# Mutating a nanobody against an HxlR family regulator

The target was a bacterial DNA-binding transcriptional regulator of the HxlR family, possibly a single domain of it. Its binding site was mostly helical, with nonpolar side chains bordered by charged ones.

Target sequence: MGDRWSLLLVAVLGQRPYRYNELHRSIEGISQRMLTRTLRGLEVDGLVRREVFPTVPPSVEYSLTPLGRTLLEPVSALADWAVRHEAEINASRSRYER

Starting nanobody: QVQLQESGGGLVQAGGSLRLSCAASGTSVHIIKSGWYRQAPGKERELVAGINIIGRTNYADSVKGRFTISRDNAKNTVYLQMNSLKPEDTAVYYCAVVVLDPSSGFRFEEYWGQGTQVTVSS

The predicted pose of the binder on its target:
């Protein structure tokens, strides 16, 4: 759990469970290789659960584990921080747009 | 990247109800938090209701018990159910969302709708 794609996937899966192709379609710019690698890392870390359902053909769904859901509070706090400091951040951005 | 379309505003008599909708569209629309804000003439914009990624809600004291924020994550839409409306609720209502956007270098970006007028007549 150390890269930007991991954080985004936790946030996305925090909203609901997803199938692989749904995730890939929902996250612009992520390759299948990167999505697969990131999901596998999250699963190994115990943050994401991969479930296989006995449909024909079998269907696979990704969701947050209870441990993974504990990350949603830090994500929410970081978003709150960003909003709270928006004016200062935007002022800084404006200085660099020249 | 993210465009917000508010709808559901209009004119209503005191005691009536309105339901505001805010549909988010664009690429990588992954909403971390959403909120409804309002601004009456001559007043500062104020938070009315918010909902975060966990589903935790918060409300301004002036609307508690009358307004309910909700969302449909599959449609990227946030709602504000406004009941028991009062003339004091008259304002332009704005939707705002915070997204984590991979195309902006994984920044938390705040987007605002253009607003919808709510007018409550006595």
């Amino acid at each position: 759990m150390g890269d930007r794609w991991s954080l985004l996937l936790v946030a996305v899966l925090g909203q609901r469970p997803y199938r692989y192709n749904e995730l890939h379609r929902s996250i612009e710019g992520i390759s299948q290789r990167m999505l697969t690698r990131t999901l596998r890392g999250l699963e190994v870390d115990g943050l994401v659960r991969r479930e296989v359902f006995p449909t024909v053909p079998p269907s696979v769904e990704y969701s947050l584990t209870p441990l993974g859901r504990t990350l949603l509070e830090p994500v929410s706090a970081l978003a709150d921080w960003a909003v709270r400091h928006e004016a200062e951040i935007n002022a800084s951005r404006s200085r660099y747009e020249r | 990247q993210v465009q917000l379309q508010e709808s559901g505003g209009g004119l209503v008599q005191a005691g009536g109800s309105l339901r505001l909708s805010c549909a988010a569209s664009g690429t990588s629309v992954h909403i971390i938090k959403s909120g409804w804000y309002r601004q009456a003439p001559g007043k500062e914009r104020e938070l009315v209701a918010g909902i975060n990624i966990i589903g935790r809600t918060n409300y301004a004291d002036s609307v508690k018990g009358r307004f309910t924020i909700s969302r449909d994550n599959a449609k990227n839409t946030v709602y504000l159910q406004m009941n028991s409306l009062k003339p004091e609720d008259t304002a332009v209502y704005y939707c705002a969302v915070v997204v984590l956007d991979p195309s902006s270098g994984f920044r938390f970006e705040e987007y605002w709708g253009q607003g919808t007028q709510v007018t409550v007549s006595s």

All structures and binding effects described here were inferred by computation, and none was observed experimentally. Numbering runs sequentially along each chain rather than following an antibody scheme. Each variant was built on, and compared with, the incumbent, the best design so far. Mutated residues belong to the binder, and the partners they touch belong to the target.

## 1. Positions 54, 106 and 110

The first variant changed isoleucine 54 to leucine in CDR2, and phenylalanine 106 to tyrosine and glutamate 110 to threonine in CDR3. Ile54 had rested on target Leu72 and Glu73, Phe106 on Arg4, Trp5 and Leu8, and Glu110 on Val83 and Glu86.

It was predicted to bind better and became the incumbent. Leu54 kept the same partners. Tyr106 lay against Trp5, Leu8, Ile27 and Glu28, hydrogen-bonding to the Glu28 backbone, while Thr110 touched Glu86 without a competing negative charge. Any of these mutations could have contributed.

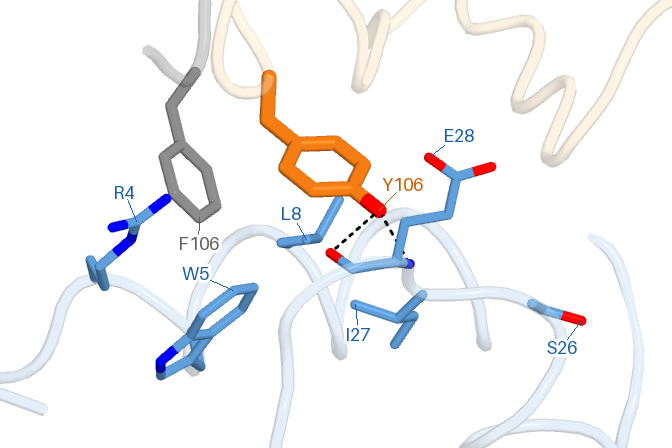
Phenylalanine 106 to tyrosine near target Trp5, Leu8 and Glu28, with the old side chain gray, the new one orange and target residues blue. Only one of the repeated predictions is pictured each time, with dashes for its possible hydrogen bonds; some don't hold up in repeat predictions, and the text doesn't count them.

## 2. Positions 31 and 108

Isoleucine 31 to lysine in CDR1 accompanied phenylalanine 108 to tryptophan in CDR3. Ile31 had only grazed target Gln15, whereas Phe108 covered Leu78, Ala79 and Ala82.

Predicted binding was essentially unchanged, so the incumbent stayed. Lys31 remained peripheral. Trp108 covered the same patch and added a hydrogen bond from its backbone to Arg93, perhaps offset by hydrogen bonds lost elsewhere.

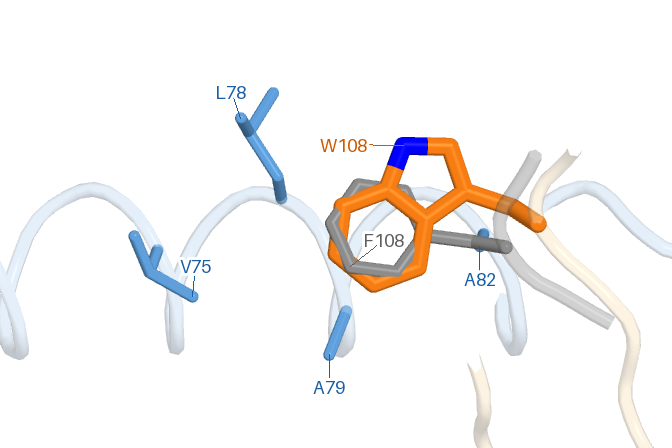
Phenylalanine 108 to tryptophan beside target Leu78, Ala79 and Ala82.

## 3. Positions 106 and 107

This variant combined tyrosine 106 to glutamine with arginine 107 to leucine. Tyr106 had spanned target Trp5, Leu8, Ile27 and Glu28, and Arg107 sat near the similarly charged Arg93.

It was expected to be a far weaker binder and was dropped. Gln106 moved to hydrogen-bond with Arg93, and Leu107 just brushed Leu7. Losing the aromatic packing probably outweighed any relief of repulsion.

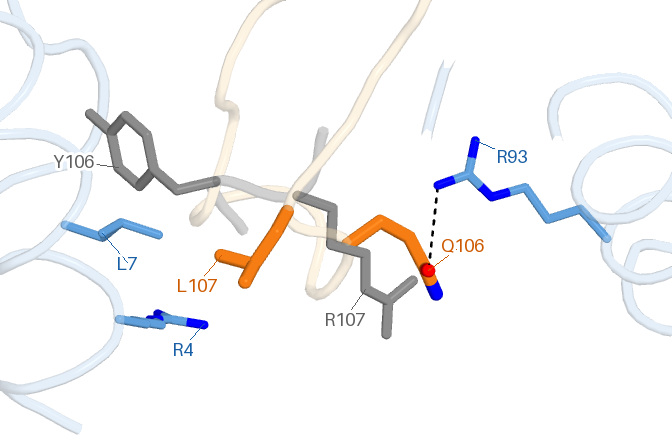
Tyrosine 106 to glutamine and arginine 107 to leucine near target Arg4, Leu7 and Arg93, with the old binder overlaid on the new pose.

## 4. Positions 54 and 102

Next came leucine 54 to phenylalanine and, in CDR3, proline 102 to asparagine. Leu54 had contacted target Leu72 and Glu73, and Pro102 had touched Glu28.

The predicted effect was strongly negative, and neither mutation was kept. The complex could not be modelled reliably, leaving no contacts to explain the result. A bulkier side chain or a loop loosened by losing proline might have been responsible.

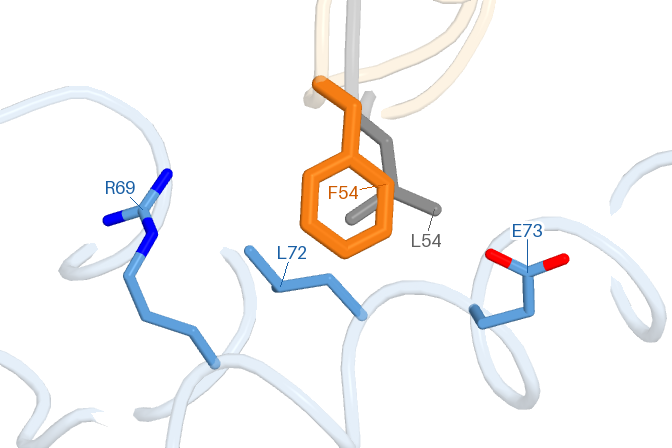
Leucine 54 to phenylalanine near target Arg69, Leu72 and Glu73.

## 5. Positions 32, 33 and 108

In CDR1, isoleucine 32 to asparagine and lysine 33 to threonine joined phenylalanine 108 to tyrosine. Ile32 had lain on target Val75 and Ala79, Lys33 formed a salt bridge with Asp80, and Phe108 covered Leu78, Ala79 and Ala82.

The variant was predicted to bind much worse and was discarded. Its placement on the target was too uncertain to interpret, although adding polar groups over a nonpolar patch could have been costly.

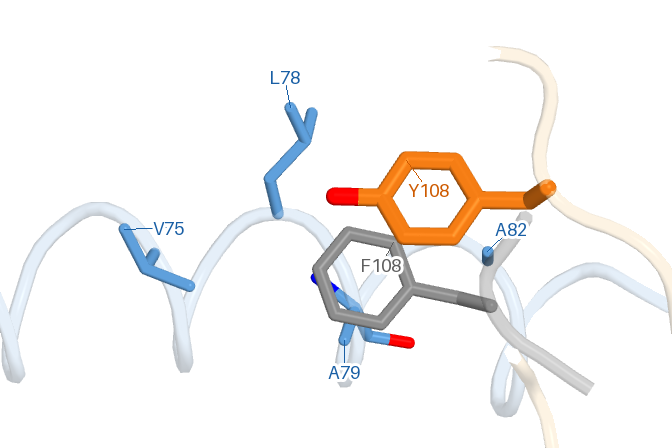
Phenylalanine 108 to tyrosine near target Val75, Leu78, Ala79 and Ala82.

## 6. Positions 32, 54 and 110

The mutations were isoleucine 32 to leucine, leucine 54 to arginine and threonine 110 to arginine. The old residues had touched target Val75 and Ala79, Leu72 and Glu73, and Glu86, respectively.

They were expected neither to help nor to hurt overall, and the incumbent remained. Arg54 and Arg110 formed salt bridges with Glu73 and Glu86, but Leu32 lost Val75 and other contacts disappeared. Exposed salt bridges often yield little, because water already satisfies both charges.

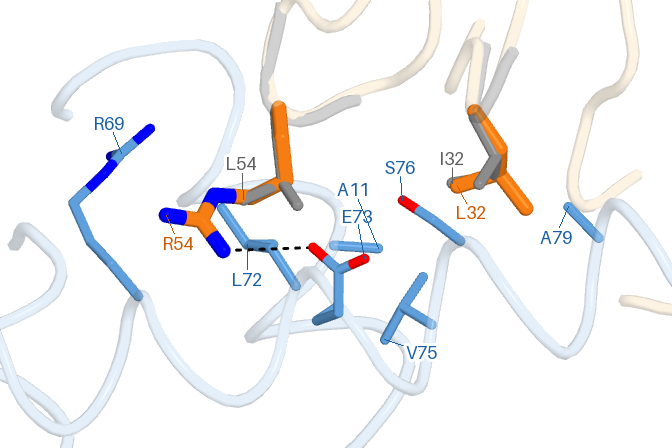
Leucine 54 to arginine and isoleucine 32 to leucine near target Leu72, Glu73, Val75 and Ala79.

## 7. Positions 56, 106 and 110

Arginine 56 to tyrosine in CDR2 came with tyrosine 106 to tryptophan and threonine 110 to valine. Arg56 had paired with target Glu73, Tyr106 lay between Trp5 and Glu28, and Thr110 touched Glu86.

The combination was predicted to weaken binding and was set aside. Tyr56 found no stable partner, and Trp106 shifted to Leu7. Val110 additionally reached Ala82 and Val83, apparently too little to repay the lost salt bridge and ring contacts.

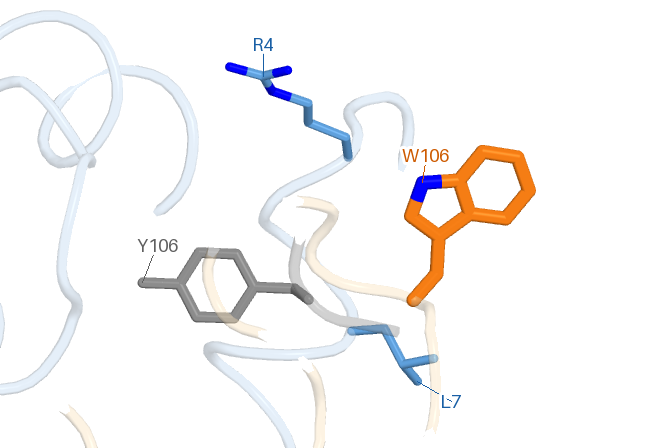
Tyrosine 106 to tryptophan near target Arg4 and Leu7, with the old binder overlaid on the new pose.

## 8. Positions 98 and 106

Within CDR3, valine 98 to glutamate was paired with tyrosine 106 to leucine. Val98 had sat on target Ala79 and Val83, and Tyr106 on Trp5, Leu8, Ile27 and Glu28.

This pair was expected to hurt greatly and was not retained. Glu98 pressed a charge against the same nonpolar residues, while Leu106 made no lasting contact. Both changes were plausible liabilities.

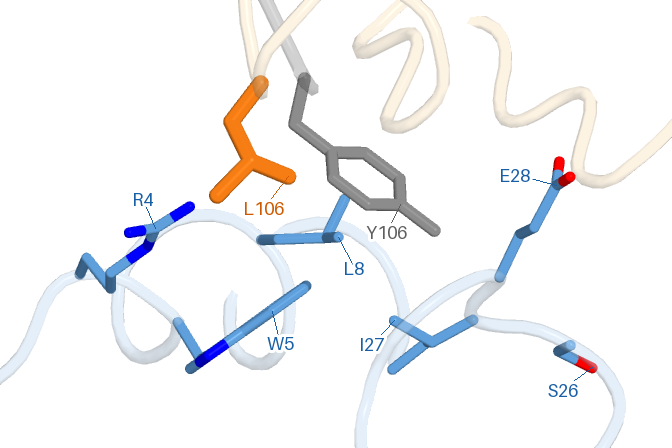
Tyrosine 106 to leucine near target Trp5, Leu8, Ile27 and Glu28.

## 9. Position 32

Isoleucine 32 to leucine was tested alone, at the contact with target Val75 and Ala79.

The predicted effect was neutral, leaving the incumbent in place. Leu32 kept both partners, suggesting that either branched hydrocarbon suited this surface.

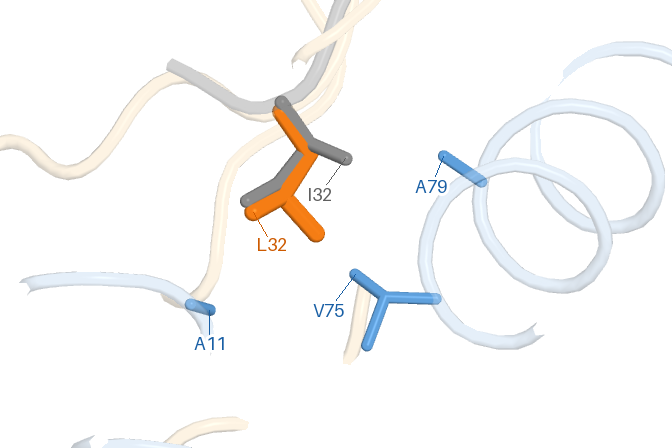
Isoleucine 32 to leucine beside target Ala11, Val75 and Ala79.

## 10. Position 33

The sole mutation was lysine 33 to asparagine, which replaced the side chain salt-bridged to target Asp80.

It was predicted to strengthen binding, and the variant became the incumbent. Asn33 hydrogen-bonded to Asp80 and to both the side chain and backbone of Ser76, while nestling against Ser76 and Ala79. A short amide, able to donate and accept hydrogen bonds, seemed to fit this helix better than a long, flexible cation.

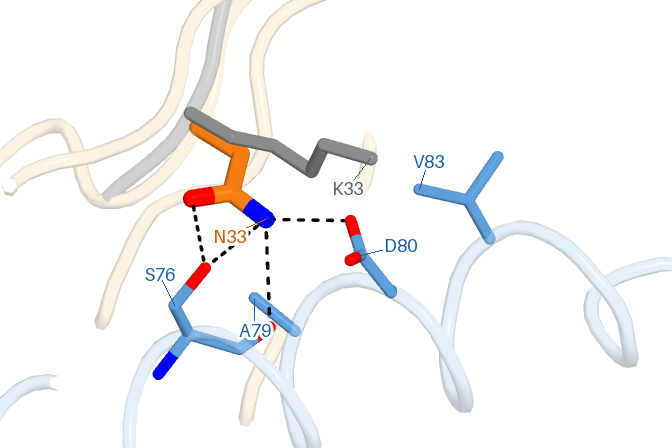
Lysine 33 to asparagine near target Ser76, Ala79 and Asp80.

## 11. Positions 54 and 100

Leucine 54 to isoleucine was combined with leucine 100 to valine in CDR3. Leu54 had touched target Leu72 and Glu73, and Leu100 had touched Leu8.

The result was expected to be a weaker binder, so both leucines stayed. The new residues kept those partners, but binder Tyr106 lost target Trp5 and Leu8. The shorter valine may have supported the loop less well, though its effect was not isolated.

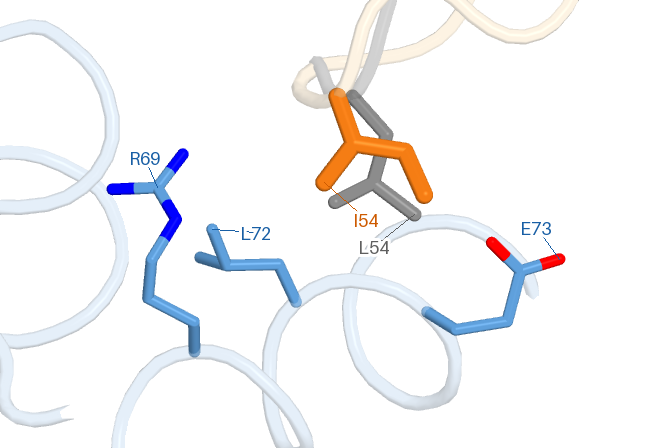
Leucine 54 to isoleucine near target Arg69, Leu72 and Glu73.

## 12. Positions 106 and 107

This variant carried tyrosine 106 to phenylalanine and arginine 107 to glutamine. Tyr106 had hydrogen-bonded to the target's Glu28 backbone and packed around Trp5 and Leu8, while Arg107 lay near Arg93.

The predicted effect was positive, making this the incumbent. Phe106 relocated to Trp81 and Ala82, Gln107 only skimmed Arg4, and binder Leu100 regained target Leu7. Removing the repulsion may have let CDR3 settle differently, but neither mutation could be credited alone.

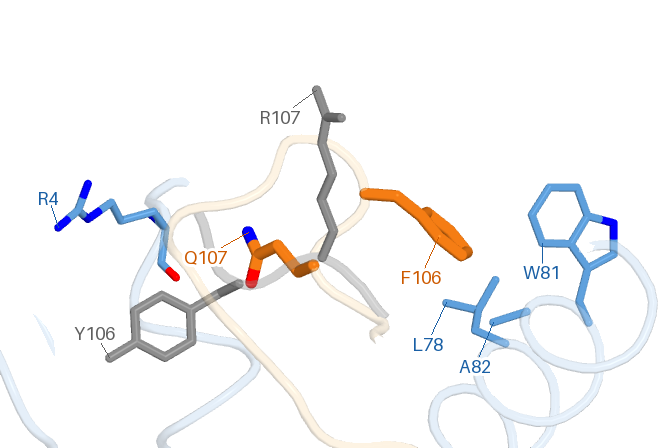
Tyrosine 106 to phenylalanine and arginine 107 to glutamine near target Arg4, Trp81 and Ala82, with the old binder overlaid on the new pose.

## 13. Positions 56, 102 and 106

Arginine 56 to glycine, proline 102 to tyrosine and phenylalanine 106 to leucine were made together. Arg56 had paired with target Glu73, Pro102 lay on Arg4, Trp5 and Leu8, and Phe106 on Trp81 and Ala82.

Binding was predicted to weaken sharply, and the variant was rejected. Gly56 lost the salt bridge, and Leu106 held only Trp81. Tyr102 kept Trp5 and hydrogen-bonded to the Glu28 backbone, which seemingly could not make up for the reduced packing.

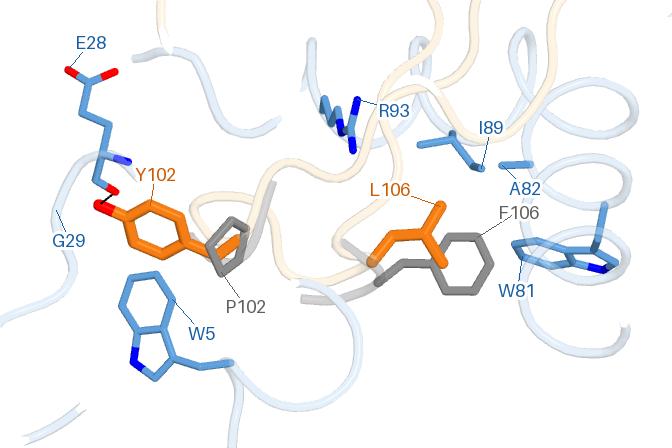
Proline 102 to tyrosine and phenylalanine 106 to leucine near target Trp5, Glu28, Trp81 and Ala82.

## 14. Positions 33, 56 and 110

Here the mutations were asparagine 33 to lysine, arginine 56 to asparagine and threonine 110 to arginine. Asn33 had bonded to target Ser76 and Asp80, Arg56 to Glu73, and Thr110 had touched Glu86.

The variant was predicted to bind far worse and went no further. Lys33 and Arg110 made salt bridges with Asp80 and Glu86, but Asn56 had no consistent partner. Losing the Asn33 network probably contributed, in line with variant 10.

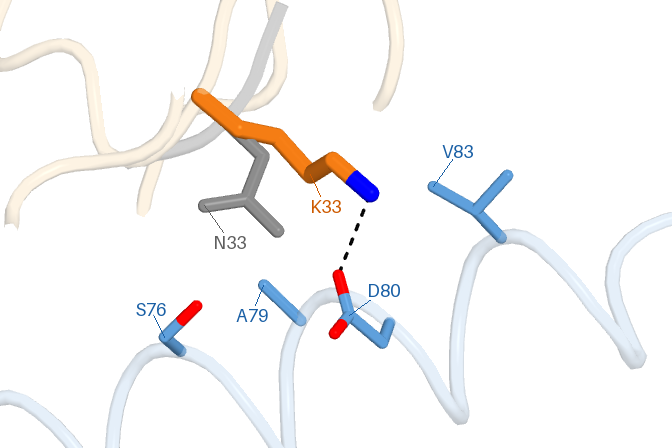
Asparagine 33 to lysine near target Ser76, Ala79 and Asp80.

## 15. Positions 30, 106 and 108

Histidine 30 to tryptophan in CDR1 accompanied phenylalanine 106 to arginine and phenylalanine 108 to tryptophan. His30 had contacted target Leu8, Val12 and Ser26. Phe106 lay on Trp81 and Ala82, and Phe108 on Leu7, Val75, Leu78 and Ala79.

These were expected to hurt substantially and were abandoned. Trp30 kept its partners and added Gln15. Arg106 paired with Glu97 but approached the positive Arg93, while Trp108 moved to Trp81 and Ala82. Repulsion and the vacated nonpolar patch were likely costs.

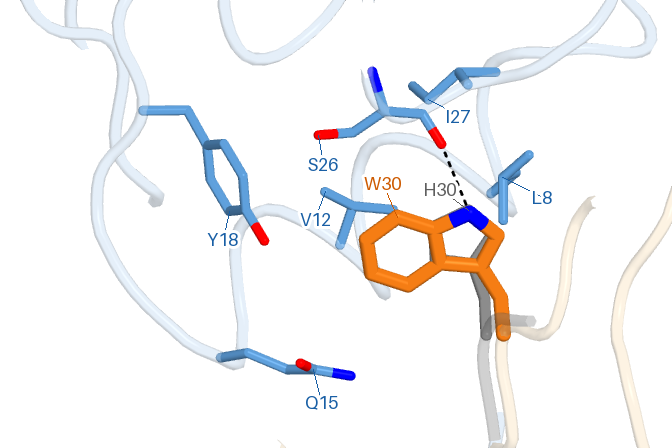
Histidine 30 to tryptophan near target Leu8, Val12, Gln15 and Ser26.

## 16. Positions 27, 31 and 108

Threonine 27 to arginine and isoleucine 31 to valine, both in CDR1, joined phenylalanine 108 to leucine. Thr27 had touched target Glu28, Ile31 grazed Gln15, and Phe108 bridged Leu7, Val75, Leu78 and Ala79.

The predicted effect was negative, so the incumbent stood. Arg27 and Val31 preserved the old contacts, but Leu108 reached only Leu78. It was probably too small to replace the ring.

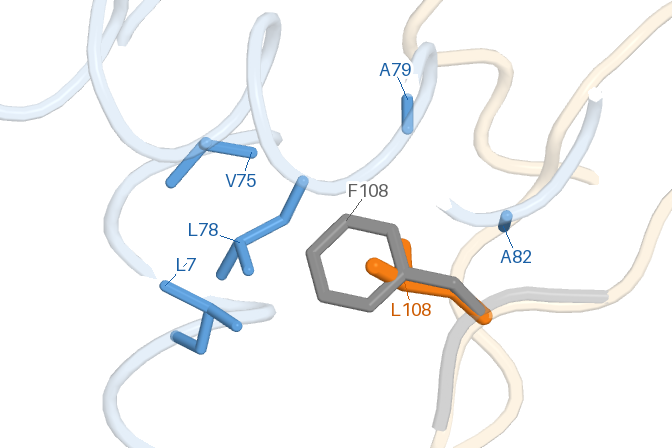
Phenylalanine 108 to leucine near target Leu7, Val75, Leu78 and Ala79.

## 17. Positions 33 and 106

Asparagine 33 to phenylalanine came with phenylalanine 106 to isoleucine. Asn33 had hydrogen-bonded to target Ser76 and Asp80, and Phe106 had covered Trp81 and Ala82.

This was expected to be a much weaker binder and was discarded. Phe33 barely reached Ala79 and Val83, and Ile106 retained only Trp81. Lost hydrogen bonds and thinner packing may both have mattered.

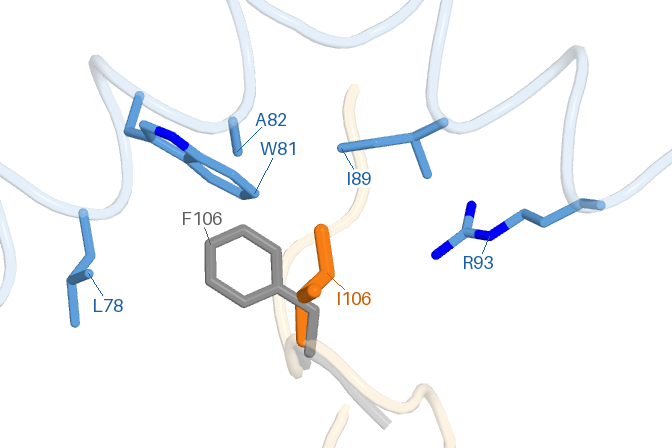
Phenylalanine 106 to isoleucine near target Leu78, Trp81 and Ala82.

## 18. Position 98

Valine 98 to arginine, made alone, replaced a small side chain resting on target Ala79.

It was predicted to weaken binding severely, and valine stayed. Arg98 touched Ala79 and Val83 without finding a charged partner, while binder Asn33 lost Ala79 and binder Phe108 lost Leu7. As with glutamate earlier, a larger, charged residue seemed ill suited to this nonpolar spot.

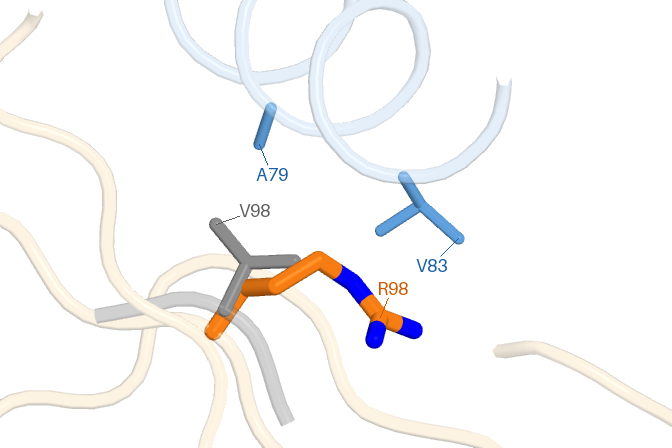
Valine 98 to arginine beside target Ala79 and Val83.

## What the predictions favor

Variant 12 was the best design overall and was predicted to bind far better than the start, with a confidently modelled interface. It carried Asn33, Leu54, Gln107 and Thr110, with position 106 back at phenylalanine.

Final nanobody: QVQLQESGGGLVQAGGSLRLSCAASGTSVHIINSGWYRQAPGKERELVAGINILGRTNYADSVKGRFTISRDNAKNTVYLQMNSLKPEDTAVYYCAVVVLDPSSGFQFETYWGQGTQVTVSS

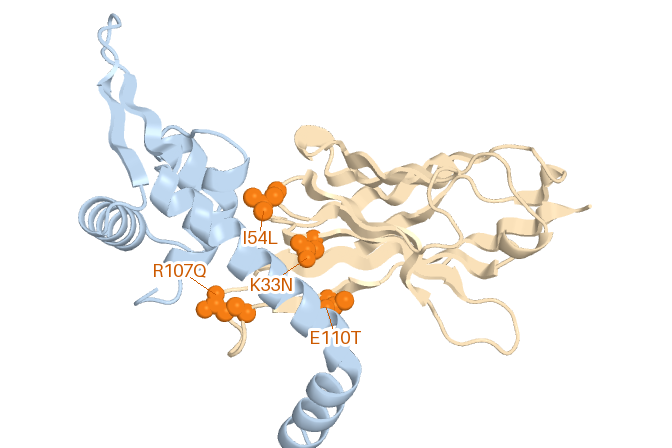
The final complex, with the target pale blue, the binder pale orange and side chains differing from the start as orange spheres.

The predictions favor nonpolar coverage of the target's helices. Binder Phe108 spanned Leu7, Val75, Leu78 and Ala79, supported by a branched hydrocarbon at 32 and a small, uncharged residue at 98. Binder His30, Leu100 and Pro102 gathered around target Leu8, while Ile53 and Leu54 covered target Leu72. Position 106 did best with phenylalanine or tyrosine, although the ring's location varied.

Among polar contacts, the predictions favor a short amide at binder position 33, facing Ser76 and Asp80, and arginine at 56, facing Glu73. Neutral residues at 107 and 110 avoided repulsion from target Arg93 and Glu86, whereas extra salt bridges brought no evident gain. The changes to avoid are a charge at 98, a nonaromatic residue at 106 or 108, and loss of Arg56 or Pro102. Only the preferences at 32, 33 and 98 were tested by single mutations, so the others remain more tentative.